Side-chain swaps in a nanobody designed against a Mitsuokella STAS domain-containing protein

Target, the STAS domain-containing protein: MKYVFISDDTATVAVDGRYDLVRNVEVTKEIQDALGQGCRRIHIDLSKTTYIDSSVEWSWIRMYRRVGDTNFRLSGASGMVLDALRTAKFDKWIR

Starting nanobody, numbered sequentially along the chain: QVKLQQSGGGLVQPGGSLRLSCAASESLSSFVIVGWYRQAPGNQRELVATITSDGRIYYADSVKGRFTISRDNAKNTVYLQMNNLEPGDTAVYYCNLARFSDEFFFEQYWGQGTQVTVSS

Backbone model:
Amino acid sequence: MKYVFISDDTATVAVDGRYDLVRNVEVTKEIQDALGQGCRRIHIDLSKTTYIDSSVEWSWIRMYRRVGDTNFRLSGASGMVLDALRTAKFDKWIR
Amino acid sequence: QVKLQQSGGGLVQPGGSLRLSCAASESLSSFVIVGWYRQAPGNQRELVATITSDGRIYYADSVKGRFTISRDNAKNTVYLQMNNLEPGDTAVYYCNLARFSDEFFFEQYWGQGTQVTVSS
Repeated sequence: MKYVFISDDTATVAVDGRYDLVRNVEVTKEIQDALGQGCRRIHIDLSKTTYIDSSVEWSWIRMYRRVGDTNFRLSGASGMVLDALRTAKFDKWIR
Repeated sequence: QVKLQQSGGGLVQPGGSLRLSCAASESLSSFVIVGWYRQAPGNQRELVATITSDGRIYYADSVKGRFTISRDNAKNTVYLQMNNLEPGDTAVYYCNLARFSDEFFFEQYWGQGTQVTVSS
């Protein structure tokens, strides 16, 4: 997997640079594989991410619905990415 | 099953303008993101501009202030207005539309490509 790292029951997503539609296509394939391997938690690590688009935000809605609200979290957002999260009301998952 | 028909493009002098069109066979409201990419010979396809279903617009730094993306939902058409064209804008331009096909996966649809050539 290029973007998703599995530890315990957690699939952690890390995208360096642009987390856009093109990257999101690969990330969603890797998340589906991780869930098929028994992962129950999803962590989106945005510490190296400099851009997100709405396709990514829509995918995150589907992810948290799949694993449950308490099993989905975001971390590491800064700059324009953090602003986009606040505009989209995703800041409740930042921890 | 979704068909995209591109039009516009051609040869233009530096500083000139062109408008690209991309007509979809389905409603644009079924797509989460629509946009334009370009590919020059020997290079990778690069993002030019996008507009999301909720109206957010992005431009690549190289085209900001010169290019404008828009859409006409009544005609199911996405446009790219290109002003003050430079030789570096020479490329094949592709429209791209994307939507969910199931829980996590996207369907993407690409137009056939439109050549834009900016020459002295």

All structures, and all verdicts on whether a swap strengthened, weakened or maintained binding, came from computation rather than measurement.

1. The starting nanobody was the first template. It received lysine in place of Thr52 (CDR2) and glutamate in place of Ala98 (CDR3). Neither original residue had assignable contacts, because the template could not be placed reliably on the target. The candidate scored below the template and was dropped. Its placement was also uncertain, so neither new charge could be singled out.

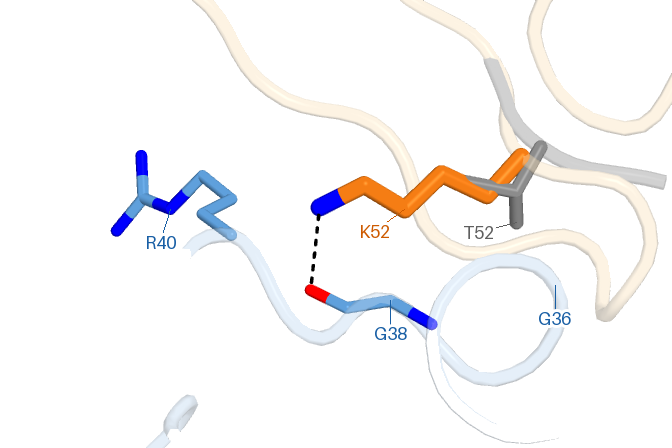
Lysine in place of Thr52 near target Gly36, Gly38 and Arg40, with the old binder laid onto the new pose (old side chain gray, new one orange, target residues blue). In every panel, a dashed line is a polar contact in that particular model; the description keeps to bonds found in a majority of the models.

2. Tryptophan was put in place of Phe105, a CDR3 residue that likewise had no known partner. The swap was expected to reduce affinity and was not kept. The binding mode remained unresolved, leaving no structural explanation.

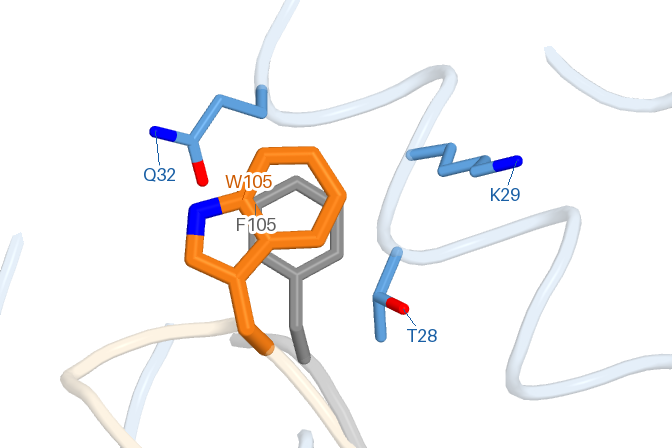
Tryptophan in place of Phe105, with target Thr28, Lys29 and Gln32.

3. The next candidate had aspartate in place of Glu103, also in CDR3 and without defined contacts. It scored above the template and replaced it. A credible pose now emerged, in which Asp103 formed a salt bridge with Arg66 on a target helix. Both acids carry the same charge, and the contacts did not show why the shorter one did better here.

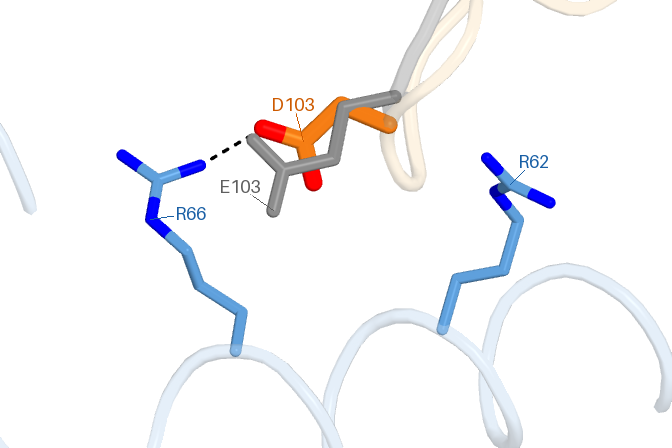
Aspartate in place of Glu103, with target Arg62 and Arg66.

4. Leucine was introduced in place of Ile33, which rested against target Val22 from CDR1. This was expected to enhance affinity, and the candidate became the template. Leu33 reached target Leu21 and Val25 as well as Val22, and the nanobody's Thr50 also met Val22. Leucine branches farther from the backbone than isoleucine, which probably let it cover more of this nonpolar helical patch.

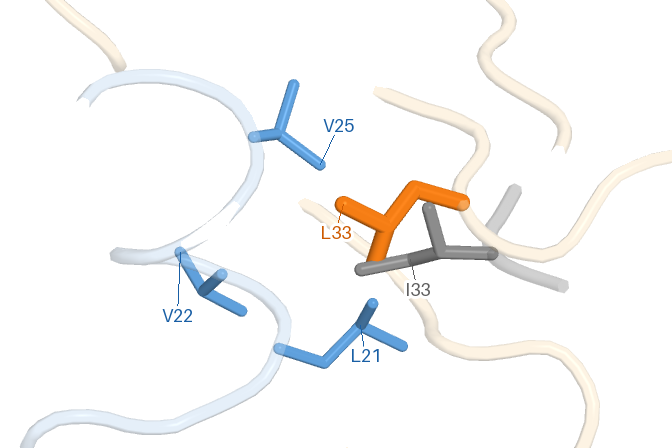
Leucine in place of Ile33, with target Leu21, Val22 and Val25.

5. Tryptophan in place of Phe105 was tried on the new template, where the phenylalanine lay against target Thr28 and Gln32. The candidate scored below the template and was discarded. The larger ring retained both partners and added target Ile31, while the nanobody's Phe106 picked up Thr28. The added contacts did not account for the decline.

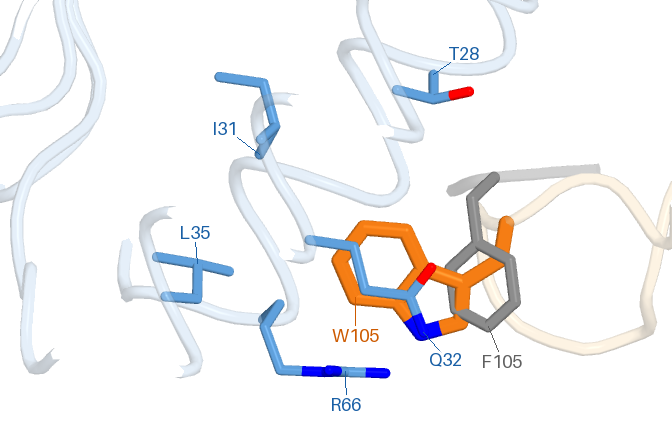
Tryptophan in place of Phe105, with target Thr28, Ile31, Gln32, Leu35 and Arg66.

6. Valine was placed in the chain in place of Leu33, which covered target Leu21, Val22 and Val25. Predicted affinity fell steeply, so leucine stayed. The candidate no longer docked convincingly. Valine is nonpolar too, but a carbon shorter, and was presumably unable to reach across the patch.

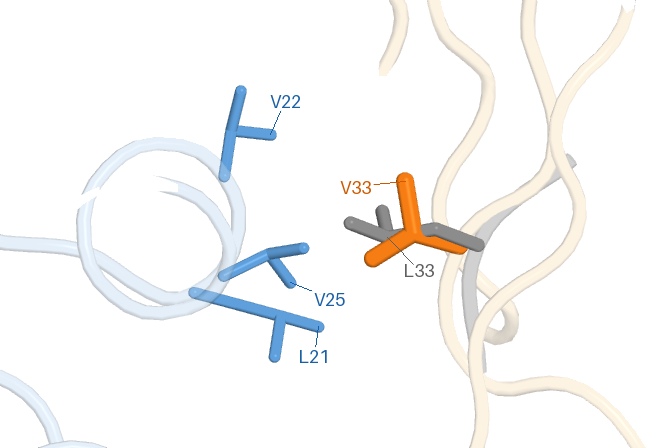
Valine in place of Leu33, with target Leu21, Val22 and Val25.

7. In CDR2, alanine went in place of Thr50, which touched target Val22. The candidate scored far above the template and was carried forward. Ala50 made no persistent contact with the target, and the nanobody's Leu33 lost its contact with target Leu21. The contacts alone thus did not explain the gain, although removing a branched, polar side chain beside Val22 may have eased crowding or avoided burying a hydroxyl.

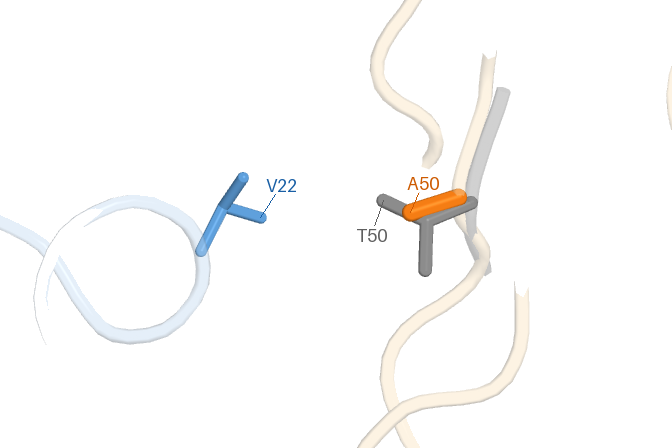
Alanine in place of Thr50, with target Val22.

8. Serine was tested in place of Ala98, whose methyl group sat against target Val25. The swap was expected to reduce affinity and was rejected. Ser98 still touched Val25, but the nanobody's Leu33 no longer did. A hydroxyl gives up hydrogen bonds to water when pressed against a valine, which may have made it a poorer fit than a plain methyl.

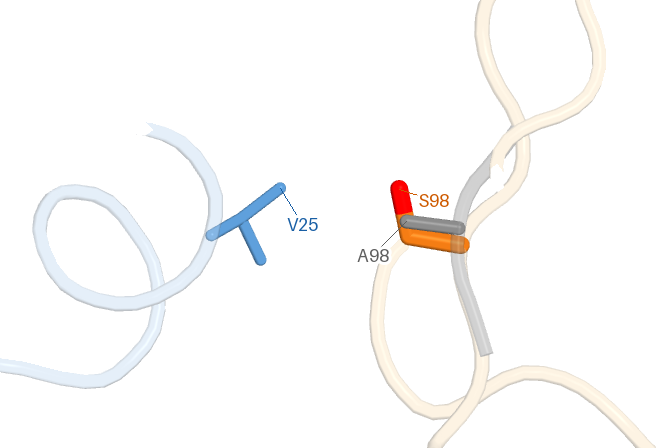
Serine in place of Ala98, with target Val25.

9. This candidate carried threonine in place of Val32, a CDR1 residue in contact with target Leu21. It scored below the template, which was retained. Thr32 stayed on Leu21, but the nanobody shifted. Its Tyr37 gained a hydrogen bond to target Lys29, and its Thr52 and Asp54 met target Val22 and Leu21, respectively. Meanwhile its Leu33, Ala98 and Phe100 came away from target Val22, Val25 and Trp58. Threonine resembles valine in shape, so polarity was the likelier cause.

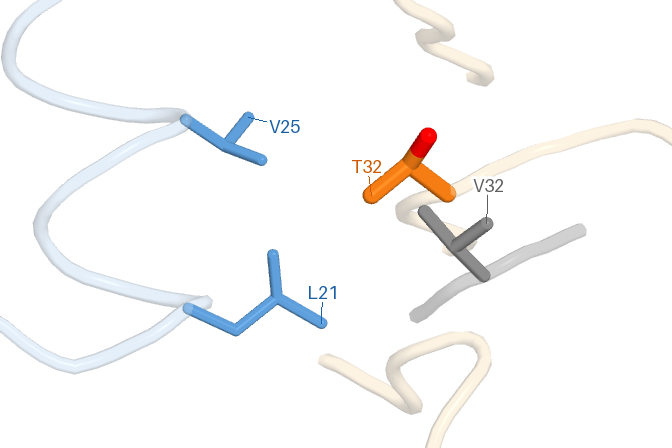
Threonine in place of Val32, with target Leu21 and Val25.

10. Leucine was put in place of Ala98, the small residue facing target Val25. A large loss of affinity was predicted, and alanine was kept. Leu98 touched Val25, but the nanobody's Leu33 moved from target Val22 and Val25 to Leu21, its Leu47 met Val22, and the salt bridge from Asp103 to target Arg66 broke. Together with the serine result, this suggested a tight, nonpolar site where added bulk displaced neighboring contacts.

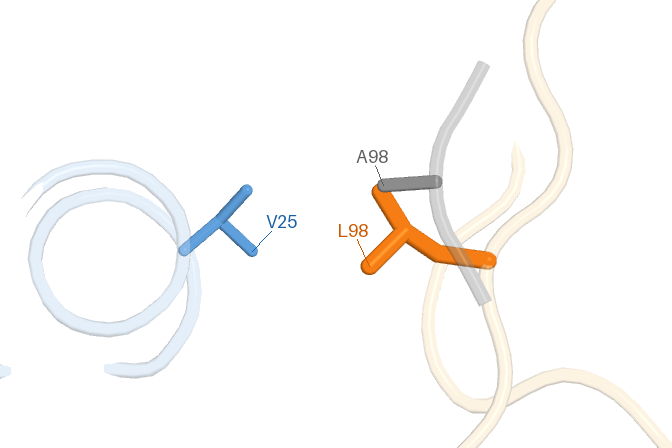
Leucine in place of Ala98, with target Val25.

11. Two swaps were combined: tyrosine in place of Thr52, which touched target Leu21, and leucine in place of Phe100, a CDR3 residue lying on target Trp58. The candidate scored far below the template and was abandoned. No dependable pose was found. A large ring at position 52 might have crowded the interface, but the two effects could not be separated.

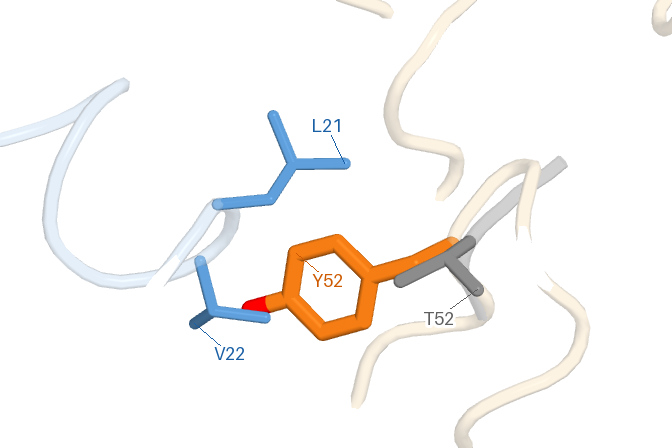
Tyrosine in place of Thr52 near target Leu21 and Val22, with the variant laid onto the earlier design's pose.

12. The nanobody received threonine in place of Tyr58 (CDR2) and asparagine in place of Phe100. The old rings had contacted target Val22 and Trp58, respectively. The pair was expected to enhance affinity, and both swaps entered the template. Thr58 only grazed Val22, and Asn100 had no lasting partner on the target. Neither aromatic contact was therefore essential, but the contacts did not explain the gain, and this candidate alone could not assign it to either swap.

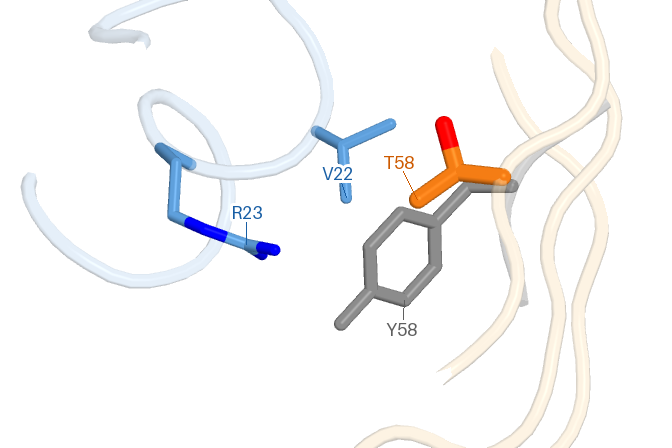
Threonine in place of Tyr58, with target Val22 and Arg23.

13. Histidine was introduced in place of Phe104. This CDR3 ring was nestled among target Thr28, Ile31, Gln32, Leu35, Arg62, Met63 and Arg66, and its backbone hydrogen-bonded to target Ser59. The candidate scored far below the template and was not adopted. His104 contacted only Gln32, with which it formed a hydrogen bond, and the nanobody's Asp103 lost its salt bridge. Elsewhere, Ser101 and Asp102 of the nanobody gained backbone hydrogen bonds with target Arg62, and its Phe105 met target Ser59. The smaller, polar ring seemed ill suited to a largely hydrophobic pocket between helices, and the new contacts did not compensate.

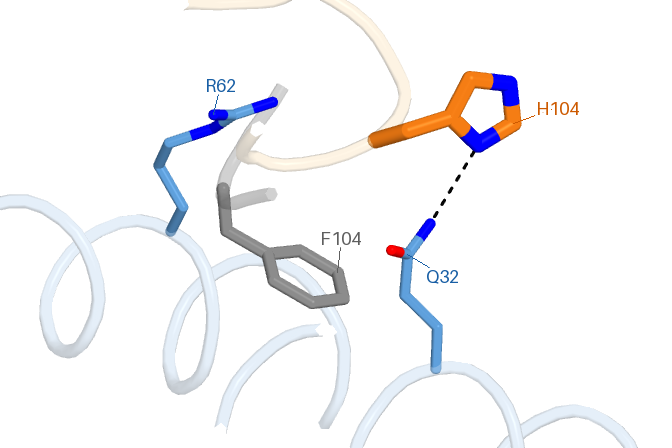
Histidine in place of Phe104 near target Gln32 and Arg62, with the old binder laid onto the new pose.

14. Serine went in place of Asp102, a CDR3 residue that just brushed target Arg62. Predicted affinity was essentially unchanged, and the template stood. Ser102 made the same marginal contact, suggesting that the negative charge here contributed little despite the nearby arginine.

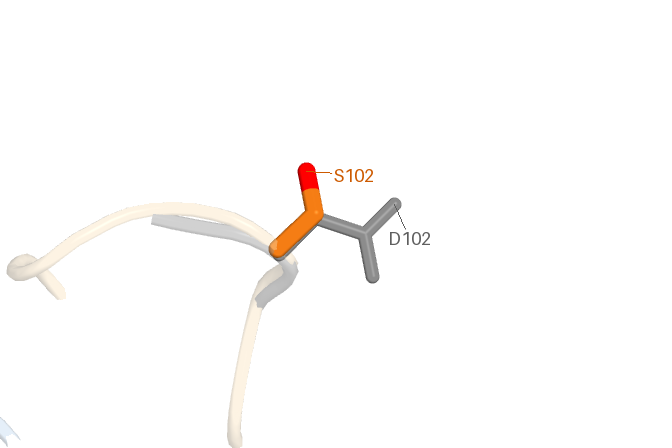
Serine in place of Asp102, with no target residue near enough to be drawn.

15. Methionine was tested in place of Phe106, whose ring extended from CDR3 over target Leu21, Asn24 and Val25. This was expected to reduce affinity sharply, and phenylalanine remained. Met106 held only Val25. A narrow, flexible chain, although hydrophobic, probably could not cover the helix surface as a flat ring did.

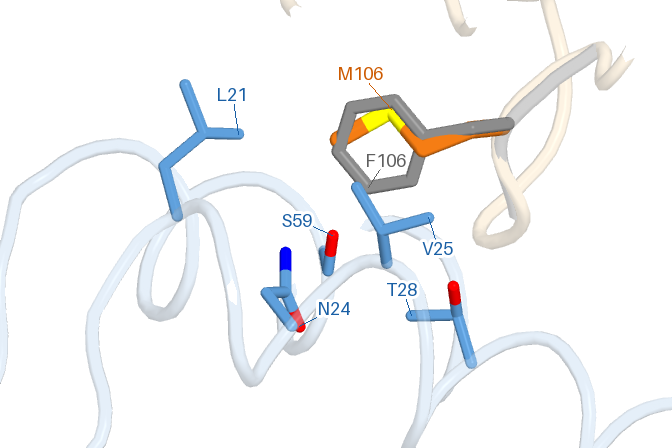
Methionine in place of Phe106, with target Leu21, Asn24, Val25, Thr28 and Ser59.

16. This candidate had lysine in place of Arg56 and tryptophan in place of Phe106. Arg56, in CDR2, lay close to the like charge of Arg18 in a target loop, while Phe106 covered target Leu21, Asn24 and Val25. The candidate scored far below the template and was set aside. Lys56 had no stable target contact, and Trp106 traded Asn24 for Thr28. The nanobody's Phe104 lost target Thr28 and its backbone bond to Ser59, and its framework Tyr37 lost a hydrogen bond to target Glu26, although its Ser101 gained a backbone bond with target Arg62. The larger ring may have disturbed Phe104, but neither swap was tested alone.

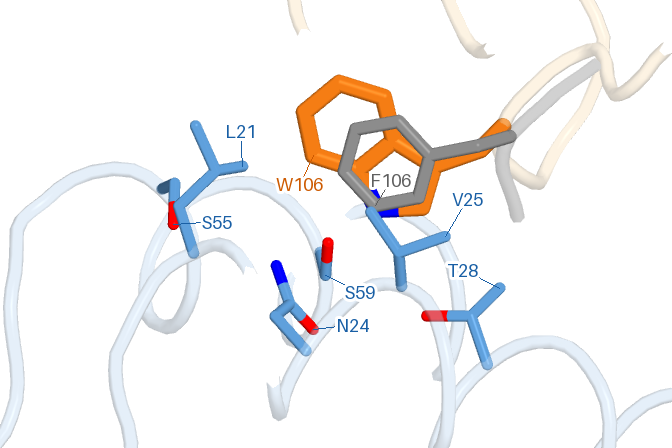
Tryptophan in place of Phe106, with target Leu21, Asn24, Val25, Thr28, Ser55 and Ser59.

17. Glutamine in place of Leu33 was paired with serine in place of Phe105. In the template, Leu33 touched target Val22, and Phe105 touched target Thr28 and Gln32. Predicted affinity dropped greatly, and neither swap was retained. The nanobody could no longer be positioned with confidence. Each swap replaced a hydrophobic contact residue with a polar one, so either or both could have been responsible.

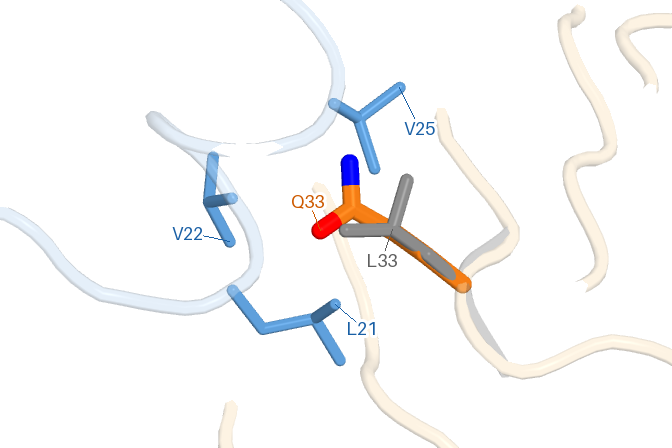
Glutamine in place of Leu33 near target Leu21, Val22 and Val25, with the variant laid onto the earlier design's pose.

18. Tyrosine was put back in place of the nanobody's Thr58, which skimmed target Val22. The candidate scored about level with the template, so threonine stayed. Tyr58 settled against Val22 again, while the hydrogen bond between nanobody Tyr37 and target Glu26 disappeared. Because this candidate kept Asn100, it pointed to that swap as the main source of the gain in candidate 12.

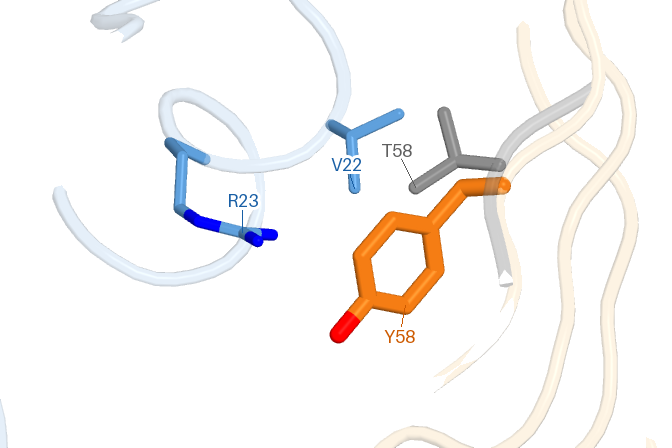
Tyrosine in place of Thr58, with target Val22 and Arg23.

19. Glutamate in place of Asp103 was combined with tryptophan in place of Phe105. Asp103 had been paired with target Arg66, and Phe105 had rested on target Thr28 and Gln32. Affinity was expected to stay about the same, and the template was left as it was. Glu103 preserved the salt bridge, and Trp105 touched Arg66 in addition to Thr28 and Gln32. Either acid could thus reach the arginine. Tryptophan had scored lower on its own in earlier templates, so its effect may have depended on the surrounding residues.

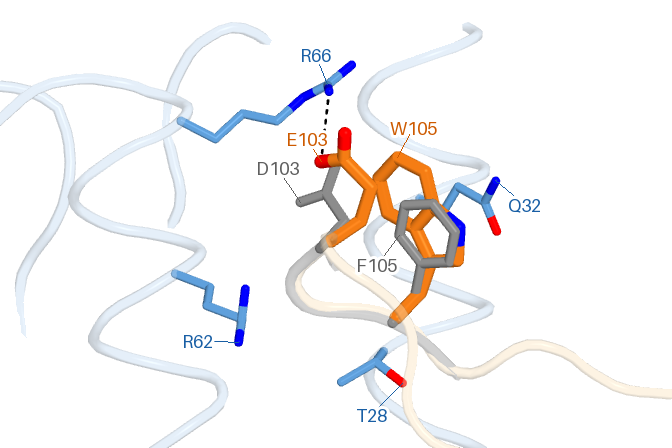
Tryptophan in place of Phe105 and glutamate in place of Asp103, with target Thr28, Gln32, Arg62 and Arg66.

Candidate 12 was the best design overall. It carried Leu33, Ala50, Thr58, Asn100 and Asp103, scored far above the starting nanobody, and had a confidently predicted interface.

Final sequence: QVKLQQSGGGLVQPGGSLRLSCAASESLSSFVLVGWYRQAPGNQRELVAAITSDGRITYADSVKGRFTISRDNAKNTVYLQMNNLEPGDTAVYYCNLARNSDDFFFEQYWGQGTQVTVSS

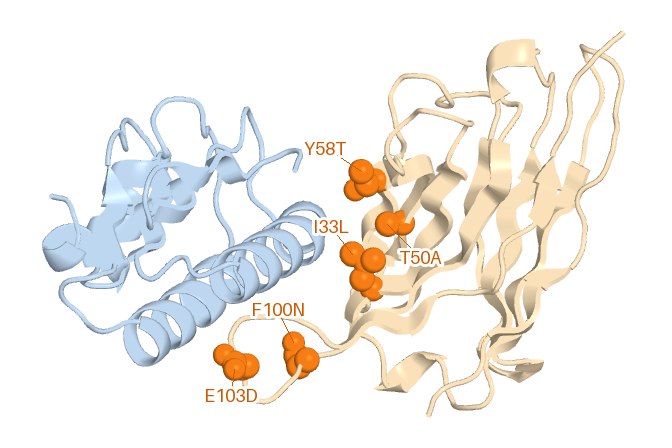
The final complex, with the target in pale blue, the nanobody in pale orange and the side chains that differ from the start as orange spheres.

The predictions favored a mainly hydrophobic interface on the target's helices, carried largely by CDR3. Phenylalanine was preferred at nanobody position 104, filling the pocket around target Ile31, Leu35 and Met63, and at 106, spanning target Leu21, Asn24 and Val25. Phenylalanine at 105 covered target Thr28 and Gln32, and tryptophan offered no advantage there. An acid at 103 supplied the salt bridge to target Arg66.

The patch formed by target Leu21, Val22 and Val25 favored nonpolar side chains of closely matched size: valine at nanobody position 32, leucine at 33 and alanine at 98, with alanine also preferred to threonine at 50. Asparagine appeared preferable to phenylalanine at 100, whereas 58 and 102 tolerated the alternatives tried. Nanobody Thr52 on target Leu21, Gln108 on Val25 and Tyr37 bonded to Glu26 completed the modelled interface, but none was varied alone.

The predictions disfavored hydroxyls at nanobody positions 32 and 98, a shorter side chain at 33, bulk at 98, histidine at 104 and methionine at 106. Additional contacts were not in themselves a sign of higher predicted affinity, and the fit of each side chain to its site appeared to matter more.